Researcher: A phenylalanine on a helix, amid hydrophobic neighbours and several arginines, marks this site on a DUF3562 domain-containing protein from Mycobacteriaceae.

The target sequence is: MIESSERTVIDQVVDRLSAKYPDVPGEQVAHVVNDCYSRFEGRPIREFVPLFVERGARTRLAELSR

The starting nanobody is: EVQVVESGGGLVQPGGSLRLSCAASGFSLSSDDYLLGWYRQAPGNQHERVAIIFESGTIDYPDSVKGRFTISRDNAKNTGYLQMNSLKSEDTAVYYCATIVEVARGEYDDYWGQGTQVTVSS

The two are predicted to dock like this:
Amino acid sequence: MIESSERTVIDQVVDRLSAKYPDVPGEQVAHVVNDCYSRFEGRPIREFVPLFVERGARTRLAELSR
Amino acid sequence: EVQVVESGGGLVQPGGSLRLSCAASGFSLSSDDYLLGWYRQAPGNQHERVAIIFESGTIDYPDSVKGRFTISRDNAKNTGYLQMNSLKSEDTAVYYCATIVEVARGEYDDYWGQGTQVTVSS
Repeated sequence: MIESSERTVIDQVVDRLSAKYPDVPGEQVAHVVNDCYSRFEGRPIREFVPLFVERGARTRLAELSR
Repeated sequence: EVQVVESGGGLVQPGGSLRLSCAASGFSLSSDDYLLGWYRQAPGNQHERVAIIFESGTIDYPDSVKGRFTISRDNAKNTGYLQMNSLKSEDTAVYYCATIVEVARGEYDDYWGQGTQVTVSS
């Protein structure tokens, strides 16, 4: 699989955010990221999806890491 | 309810100009976290990015329109614009206004208008 695929980029978001929020369980980080990602399923704007997934997930995880 | 509605399409000769409008409602171009953009689709093709503006004012154009098209916004009217100059036959397409906007804390959704036809023909 080519490393630049959309799914691969989203998995990298999970890895980065897991490292940034170590107090949040990794499975919960993955859940939040994948929830944000699922909102774009089937939508035509793809080139900025990882950007907004990471923005949304970061906001939600910041609140969980207290 | 987030909506974007395009207007301003039409028939124009090569070398001509058109200005498209995108009226936004349900979010604020001055205060919300968003991307606003113009996409186009010709028959048999996928959607092609034409111009993007982020809430920060950062703008992006593909090479195919750079120097000819200008995206802008008027925050007082909550409206985006696409100024298209030096139009070519290959610019013929249905043009869509689209947005990705924060609809709740940490939640982004995308919204599309109905499209407006632009035809460049002699």

How do the two meet?

Modeller: All structures and binding effects here are predictions, not laboratory measurements. Numbering is sequential along each chain, without an antibody scheme. Binder Leu35, Ile52, Phe54, Ile100 and Tyr108 cover a patch formed by target Phe52, Phe48, Leu51 and Ile45. Around it, salt bridges reach target Arg39, Arg43, Glu47, Arg55 and Glu63. Each mutant is made from and compared with the incumbent, the best design so far.

Researcher: What do Ile100Met and Gly106Lys do in CDR3?

Modeller: This mutant is predicted to bind far more weakly. In the incumbent, Ile100 rests on target Ile45 and Phe52, while Gly106 grazes target Cys36, Gly56, Thr59 and Arg60. Lysine may not fit so near the helices, but the mutant has no reliable pose, and either change could be responsible.

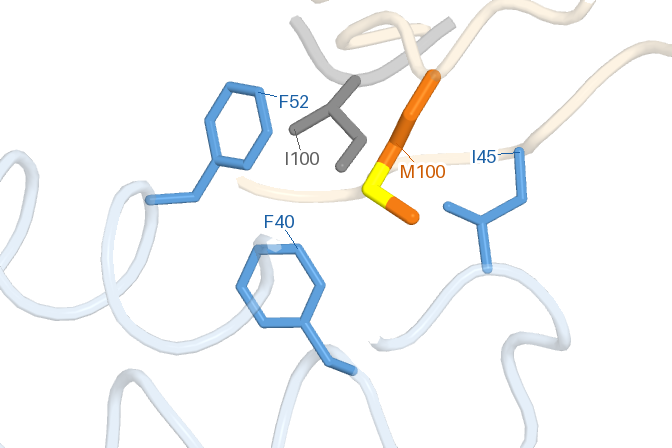
Ile100Met near target Phe40, Ile45 and Phe52, with the old side chain gray, the new one orange and target residues blue. The close-ups each come from a single predicted structure, whose polar contacts are dashed; only those that persist from model to model count as bonds in the text.

Researcher: And Phe54Met in CDR2 with Ile100Leu?

Modeller: Predicted binding is reduced. Binder Phe54 ordinarily lies against target Phe48, Leu51 and Phe52, so both changes affect the hydrophobic patch. The new contacts are uncertain, but since both replacements are nonpolar, shape may matter as well as hydrophobicity.

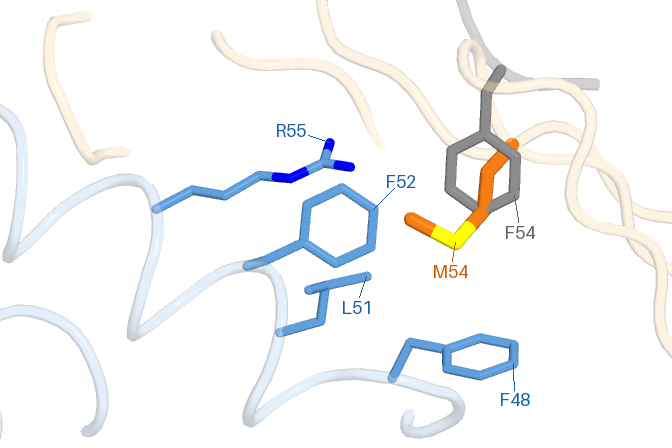
Phe54Met beside target Phe48, Leu51, Phe52 and Arg55.

Researcher: What if Phe54Met comes with Asp33Glu in CDR1?

Modeller: That pair is predicted to be neutral, and the incumbent stays. Met54 keeps target Phe48 and Leu51 but loses Phe52, while Glu33 only brushes target Arg55, where aspartate forms a salt bridge. Methionine is tolerable here, which casts suspicion on Ile100Leu in the previous mutant.

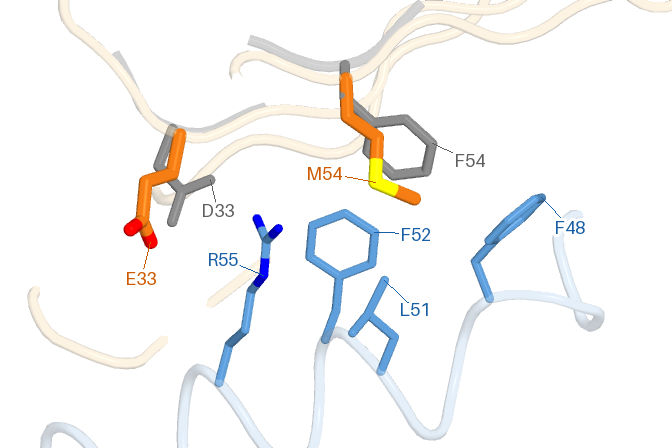
Phe54Met and Asp33Glu with target Phe48, Leu51, Phe52 and Arg55.

Researcher: How about Gly106Thr and Asp109Tyr, both in CDR3?

Modeller: They come out far behind in the prediction, with no dependable placement. Tyrosine cannot reproduce Asp109's salt bridge to target Arg39, and threonine adds a branched side chain where glycine lies close to the target. Their costs cannot be separated here.

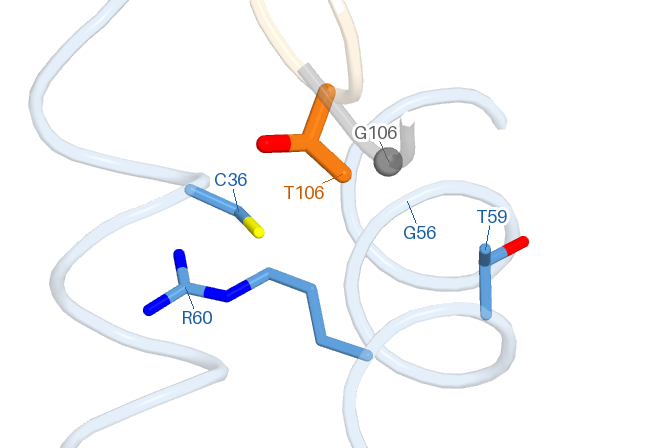
Gly106Thr among target Cys36, Gly56, Thr59 and Arg60.

Researcher: Leu35Met in CDR1 with Glu55Tyr in CDR2?

Modeller: The combination is computed to be strongly unfavorable. Leu35 normally sits against target Phe48 and Phe52, and binder Glu55 pairs with target Arg55. Altered packing or the missing charge could explain it, though the mutant's pose is too uncertain to tell.

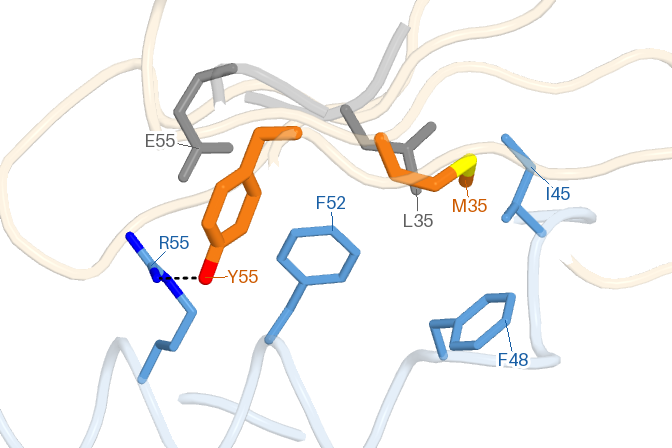
Leu35Met and Glu55Tyr with target Ile45, Phe48, Phe52 and Arg55.

Researcher: What happens with Leu35Ile and Ile100Leu?

Modeller: Predicted binding is greatly reduced. Both original residues touch target Phe52, and no trustworthy arrangement emerges for their replacements. Leucine and isoleucine differ in where they branch, which suggests that this patch is sensitive to side-chain shape even at equal size.

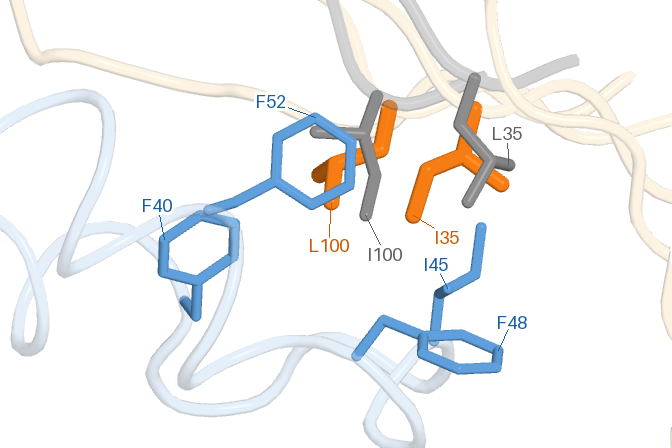
Leu35Ile and Ile100Leu with target Phe40, Ile45, Phe48 and Phe52.

Researcher: And Leu35Ile alongside Phe54Met?

Modeller: This is predicted to be highly deleterious. Both original side chains cover target Phe48 and Phe52, and the new contacts cannot be assigned. Because Phe54Met is tolerated beside Asp33Glu, the likelier problem is Leu35Ile, or disturbing both neighbours at once.

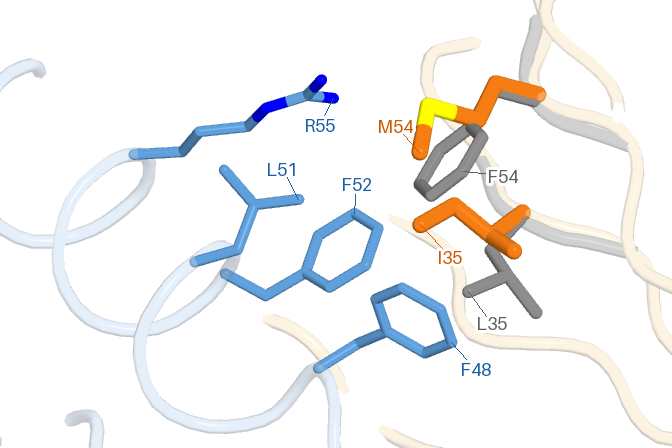
Phe54Met and Leu35Ile, laid onto the incumbent's pose, with target Phe48, Leu51 and Phe52.

Researcher: What of Gly106Asp with its CDR3 neighbour Glu107Tyr?

Modeller: The mutant falls far behind in the prediction. Glu107 normally lies along target Arg39 and forms a salt bridge that tyrosine cannot make, while aspartate brings bulk and charge to the glycine's spot. Either is a plausible cost, but there is no credible pose to check.

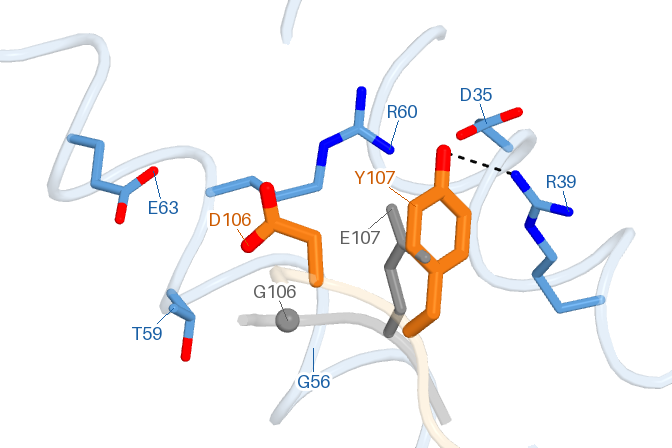
Gly106Asp and Glu107Tyr near target Asp35, Arg39, Gly56 and Arg60.

Researcher: How does Asp33Glu fare with Tyr108Phe in CDR3?

Modeller: Predicted binding is essentially unchanged, so neither is kept. Phe108 meets target Phe52, Arg55 and Gly56 just as tyrosine does, suggesting that the hydroxyl is dispensable here. Glu33 again lacks the bridge to target Arg55, and binder framework residue Arg49 loses its packing against target Phe48.

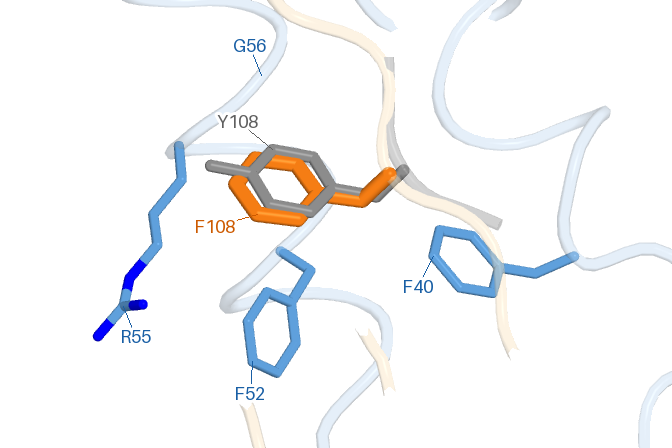
Tyr108Phe beside target Phe40, Phe52, Arg55 and Gly56.

Researcher: And Gly106Ser with Tyr108Leu?

Modeller: That mutant is predicted to bind much more weakly. Leucine removes the ring that lies across target Phe52, Arg55 and Gly56, and even serine may crowd the glycine's position. Both explanations are inferences, as the binder cannot be placed reliably.

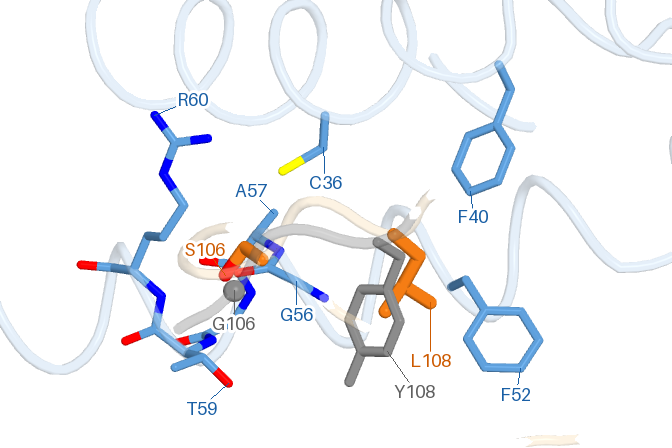
Tyr108Leu and Gly106Ser, overlaid on the incumbent's pose, with target Cys36, Phe40, Phe52, Gly56 and Arg60.

Researcher: What about the binder's Ile52Phe, in CDR2, with Glu107Asp?

Modeller: They come out level in the prediction and are not adopted. The new phenylalanine contacts target Phe48, as isoleucine does. The shorter Asp107 still touches target Arg39 without the salt bridge, and binder Arg49 loses its bridge to target Glu47. Those bridges may contribute little, or the larger ring may compensate.

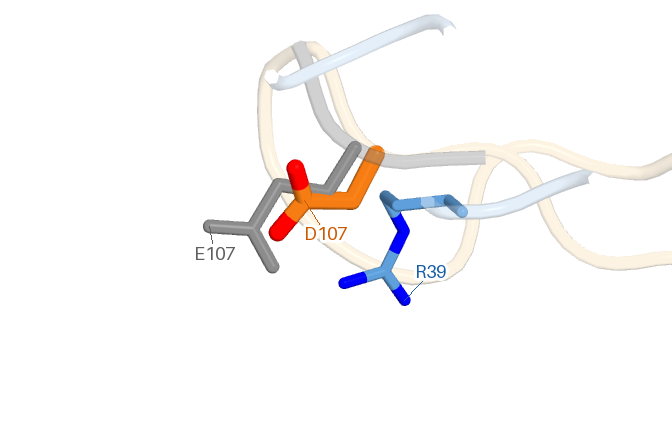
Glu107Asp next to target Arg39.

Researcher: Ile100Met together with Asp109Asn?

Modeller: This pair is computed to be unfavorable. Asparagine removes the charge that pairs with target Arg39, and flexible methionine replaces the branched residue on target Ile45 and Phe52. The pose is unresolved, but every mutant replacing Ile100 so far loses ground, hinting that isoleucine fits best.

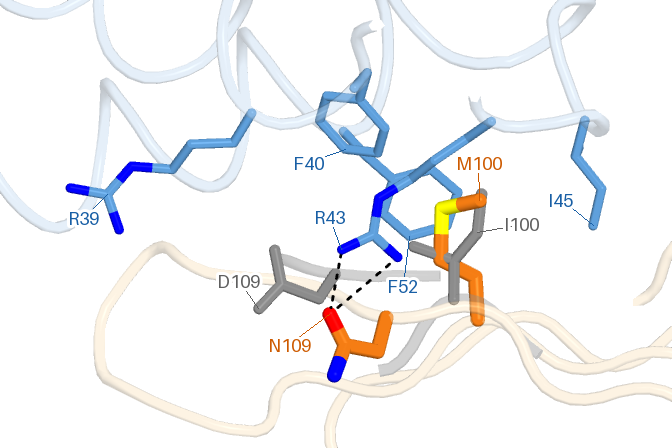
Ile100Met and Asp109Asn with target Arg39, Arg43, Ile45 and Phe52.

Researcher: What does Asp33Ser do with Tyr108Phe?

Modeller: Predicted binding is sharply reduced, with no convincing pose. Only position 33 separates this from the neutral Asp33Glu and Tyr108Phe mutant, so serine is implicated in this background. Losing the bridge to target Arg55 is not a sufficient explanation, since glutamate loses it too.

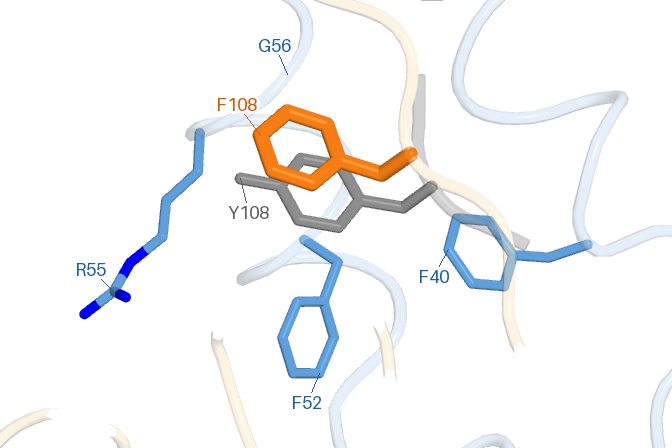
Tyr108Phe with target Phe40, Phe52, Arg55 and Gly56.

Researcher: And Asp33Lys with Asp109Tyr?

Modeller: This mutant is predicted to bind more tightly and becomes the incumbent. Tyr109 trades the salt bridge for packing and a hydrogen bond with target Arg39, plausibly because an aromatic ring suits arginine's broad, flat end. Lys33 gives up the bridge to target Arg55 and scarcely reaches it, so its contacts suggest no benefit, though neither change is isolated. Tyrosine's acceptance also points to Gly106Thr as the likelier problem in their earlier pairing.

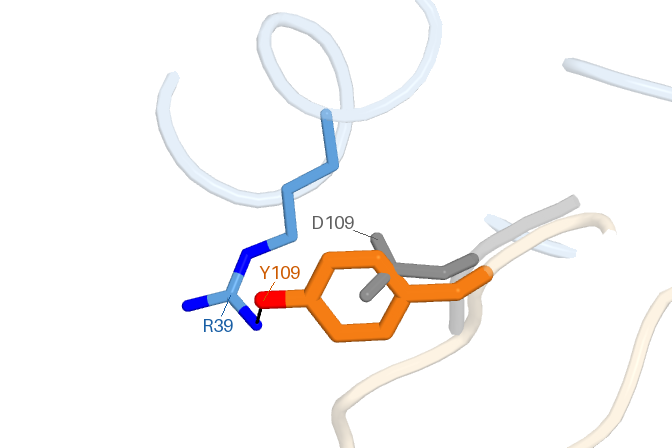
Asp109Tyr beside target Arg39.

Researcher: On that background, what do Leu35Ile and Glu107Asp do?

Modeller: They are predicted to be deleterious. Ile35 still meets target Phe48 and Phe52, and Asp107 retains both packing and the salt bridge with target Arg39. However, binder Phe54 leaves target Phe52 and Tyr109 loses its hydrogen bond, although binder Arg105 gains contact with target Thr59. Different branching at position 35 may unsettle the neighbouring packing.

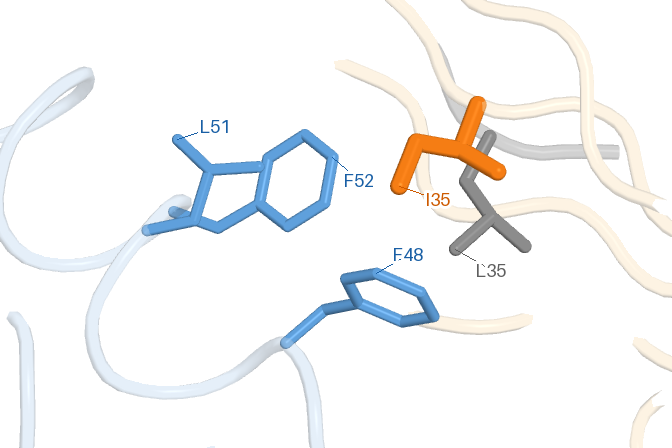
Leu35Ile near target Phe48, Leu51 and Phe52.

Researcher: How about Phe54Leu with Glu107Asp?

Modeller: Predicted binding is improved, and both changes join the incumbent. Leu54 keeps target Phe48 and Phe52 while releasing Leu51, and Asp107 preserves the packing and bridge with target Arg39. Binder Lys33, Leu35 and Arg49 gain packing against target Arg55, Ile45 and Glu47 respectively, though Tyr109 loses its hydrogen bond. The smaller leucine may let the surfaces settle closer. Glu107Asp also appears in neutral and losing mutants, so Phe54Leu is the likelier contributor, without being isolated.

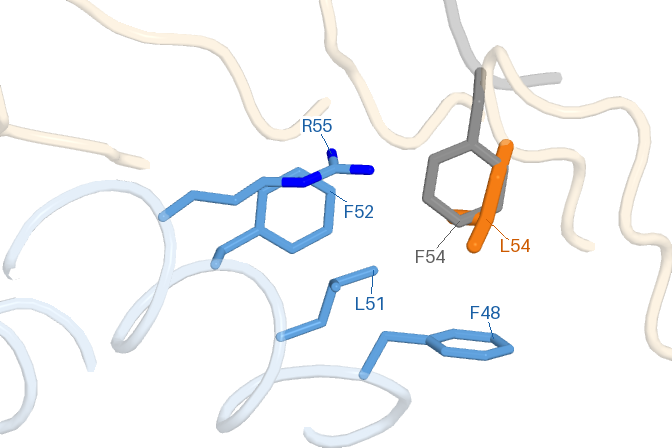
Phe54Leu beside target Phe48, Leu51, Phe52 and Arg55.

Researcher: What follows from Gly106Ser and Tyr109Trp?

Modeller: They come out well behind in the prediction, by a large margin. Ser106 presses on target Gly56 and Arg60 and hydrogen-bonds to the Gly56 backbone, while Trp109 rests on target Arg43 instead of Arg39. Binder Tyr108 gains target Phe40 but loses Arg55 and Gly56, and binder Leu54 loses target Phe52. The added bulk seems to make local contacts at the expense of central packing.

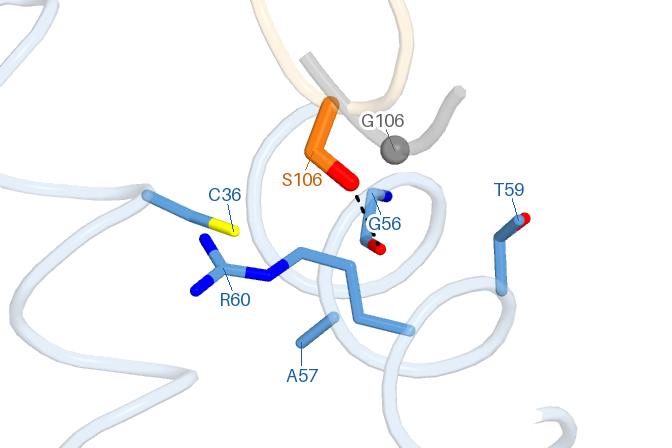
Gly106Ser among target Cys36, Gly56, Thr59 and Arg60.

Researcher: And Tyr109Asp with Asp110Glu, also in CDR3?

Modeller: The pair is predicted to be neutral, leaving the incumbent in place. Asp109 restores the salt bridge to target Arg39 in place of ring packing. Glu110 loses aspartate's bridge to target Arg43 but still lies against it, touches target Ile45, and makes backbone-mediated hydrogen bonds with both. The gains and losses may roughly cancel.

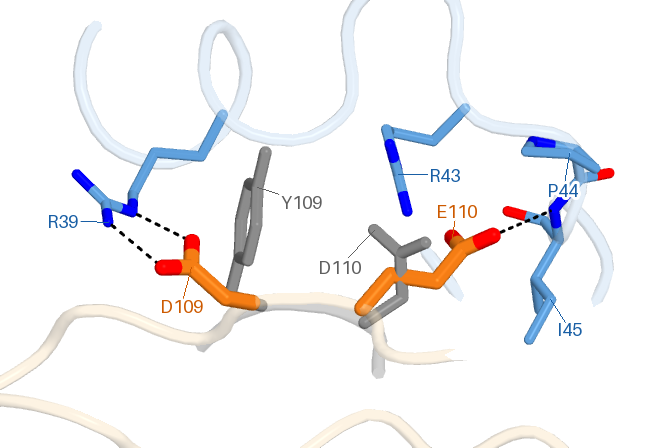
Asp110Glu and Tyr109Asp with target Arg39, Arg43, Pro44 and Ile45.

Researcher: Which design is best overall?

Modeller: The one carrying Asp33Lys, Phe54Leu, Glu107Asp and Asp109Tyr. It is predicted to bind far more tightly than the start, with moderate confidence in its interface.

Its sequence is: EVQVVESGGGLVQPGGSLRLSCAASGFSLSSDKYLLGWYRQAPGNQHERVAIILESGTIDYPDSVKGRFTISRDNAKNTGYLQMNSLKSEDTAVYYCATIVEVARGDYYDYWGQGTQVTVSS

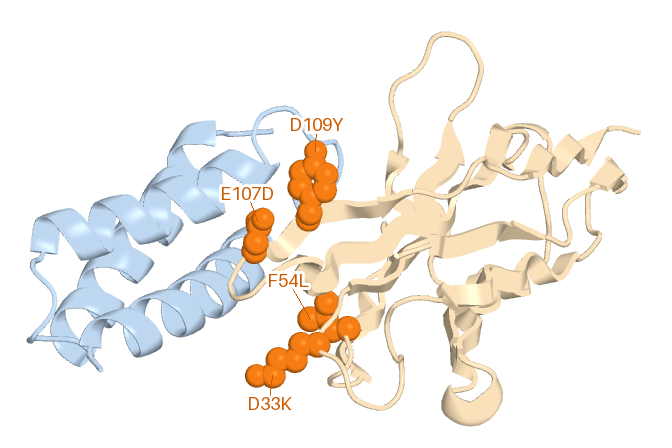
The final complex, with the target pale blue, the binder pale orange and side chains that differ from the start as orange spheres.

Researcher: What does this target want from a binder?

Modeller: The predictions favor closely fitted hydrophobic cover over target Ile45, Phe48 and Phe52: leucine at binder positions 35 and 54, isoleucine at 100, a nonpolar residue at 52 and an aromatic ring at 108. Framework Tyr39 and Trp112 add to that cover but are never varied.

Around it, they favor acidic binder residues at 55, 107 and 110, facing target Arg55, Arg39 and Arg43, while binder Arg49 and Arg105 pair with target Glu47 and Glu63. Charge matching is not the whole story, however. Binder Tyr109 serves against target Arg39, and Lys33 is accepted despite the like charge of target Arg55.

The predictions disfavor replacing binder Gly106, putting isoleucine or methionine at 35, leucine or methionine at 100, or serine at 33. Since the changes come in pairs, the firmest lessons are the recurring ones: keep the glycine against the helices, and preserve the shapes of Leu35 and Ile100.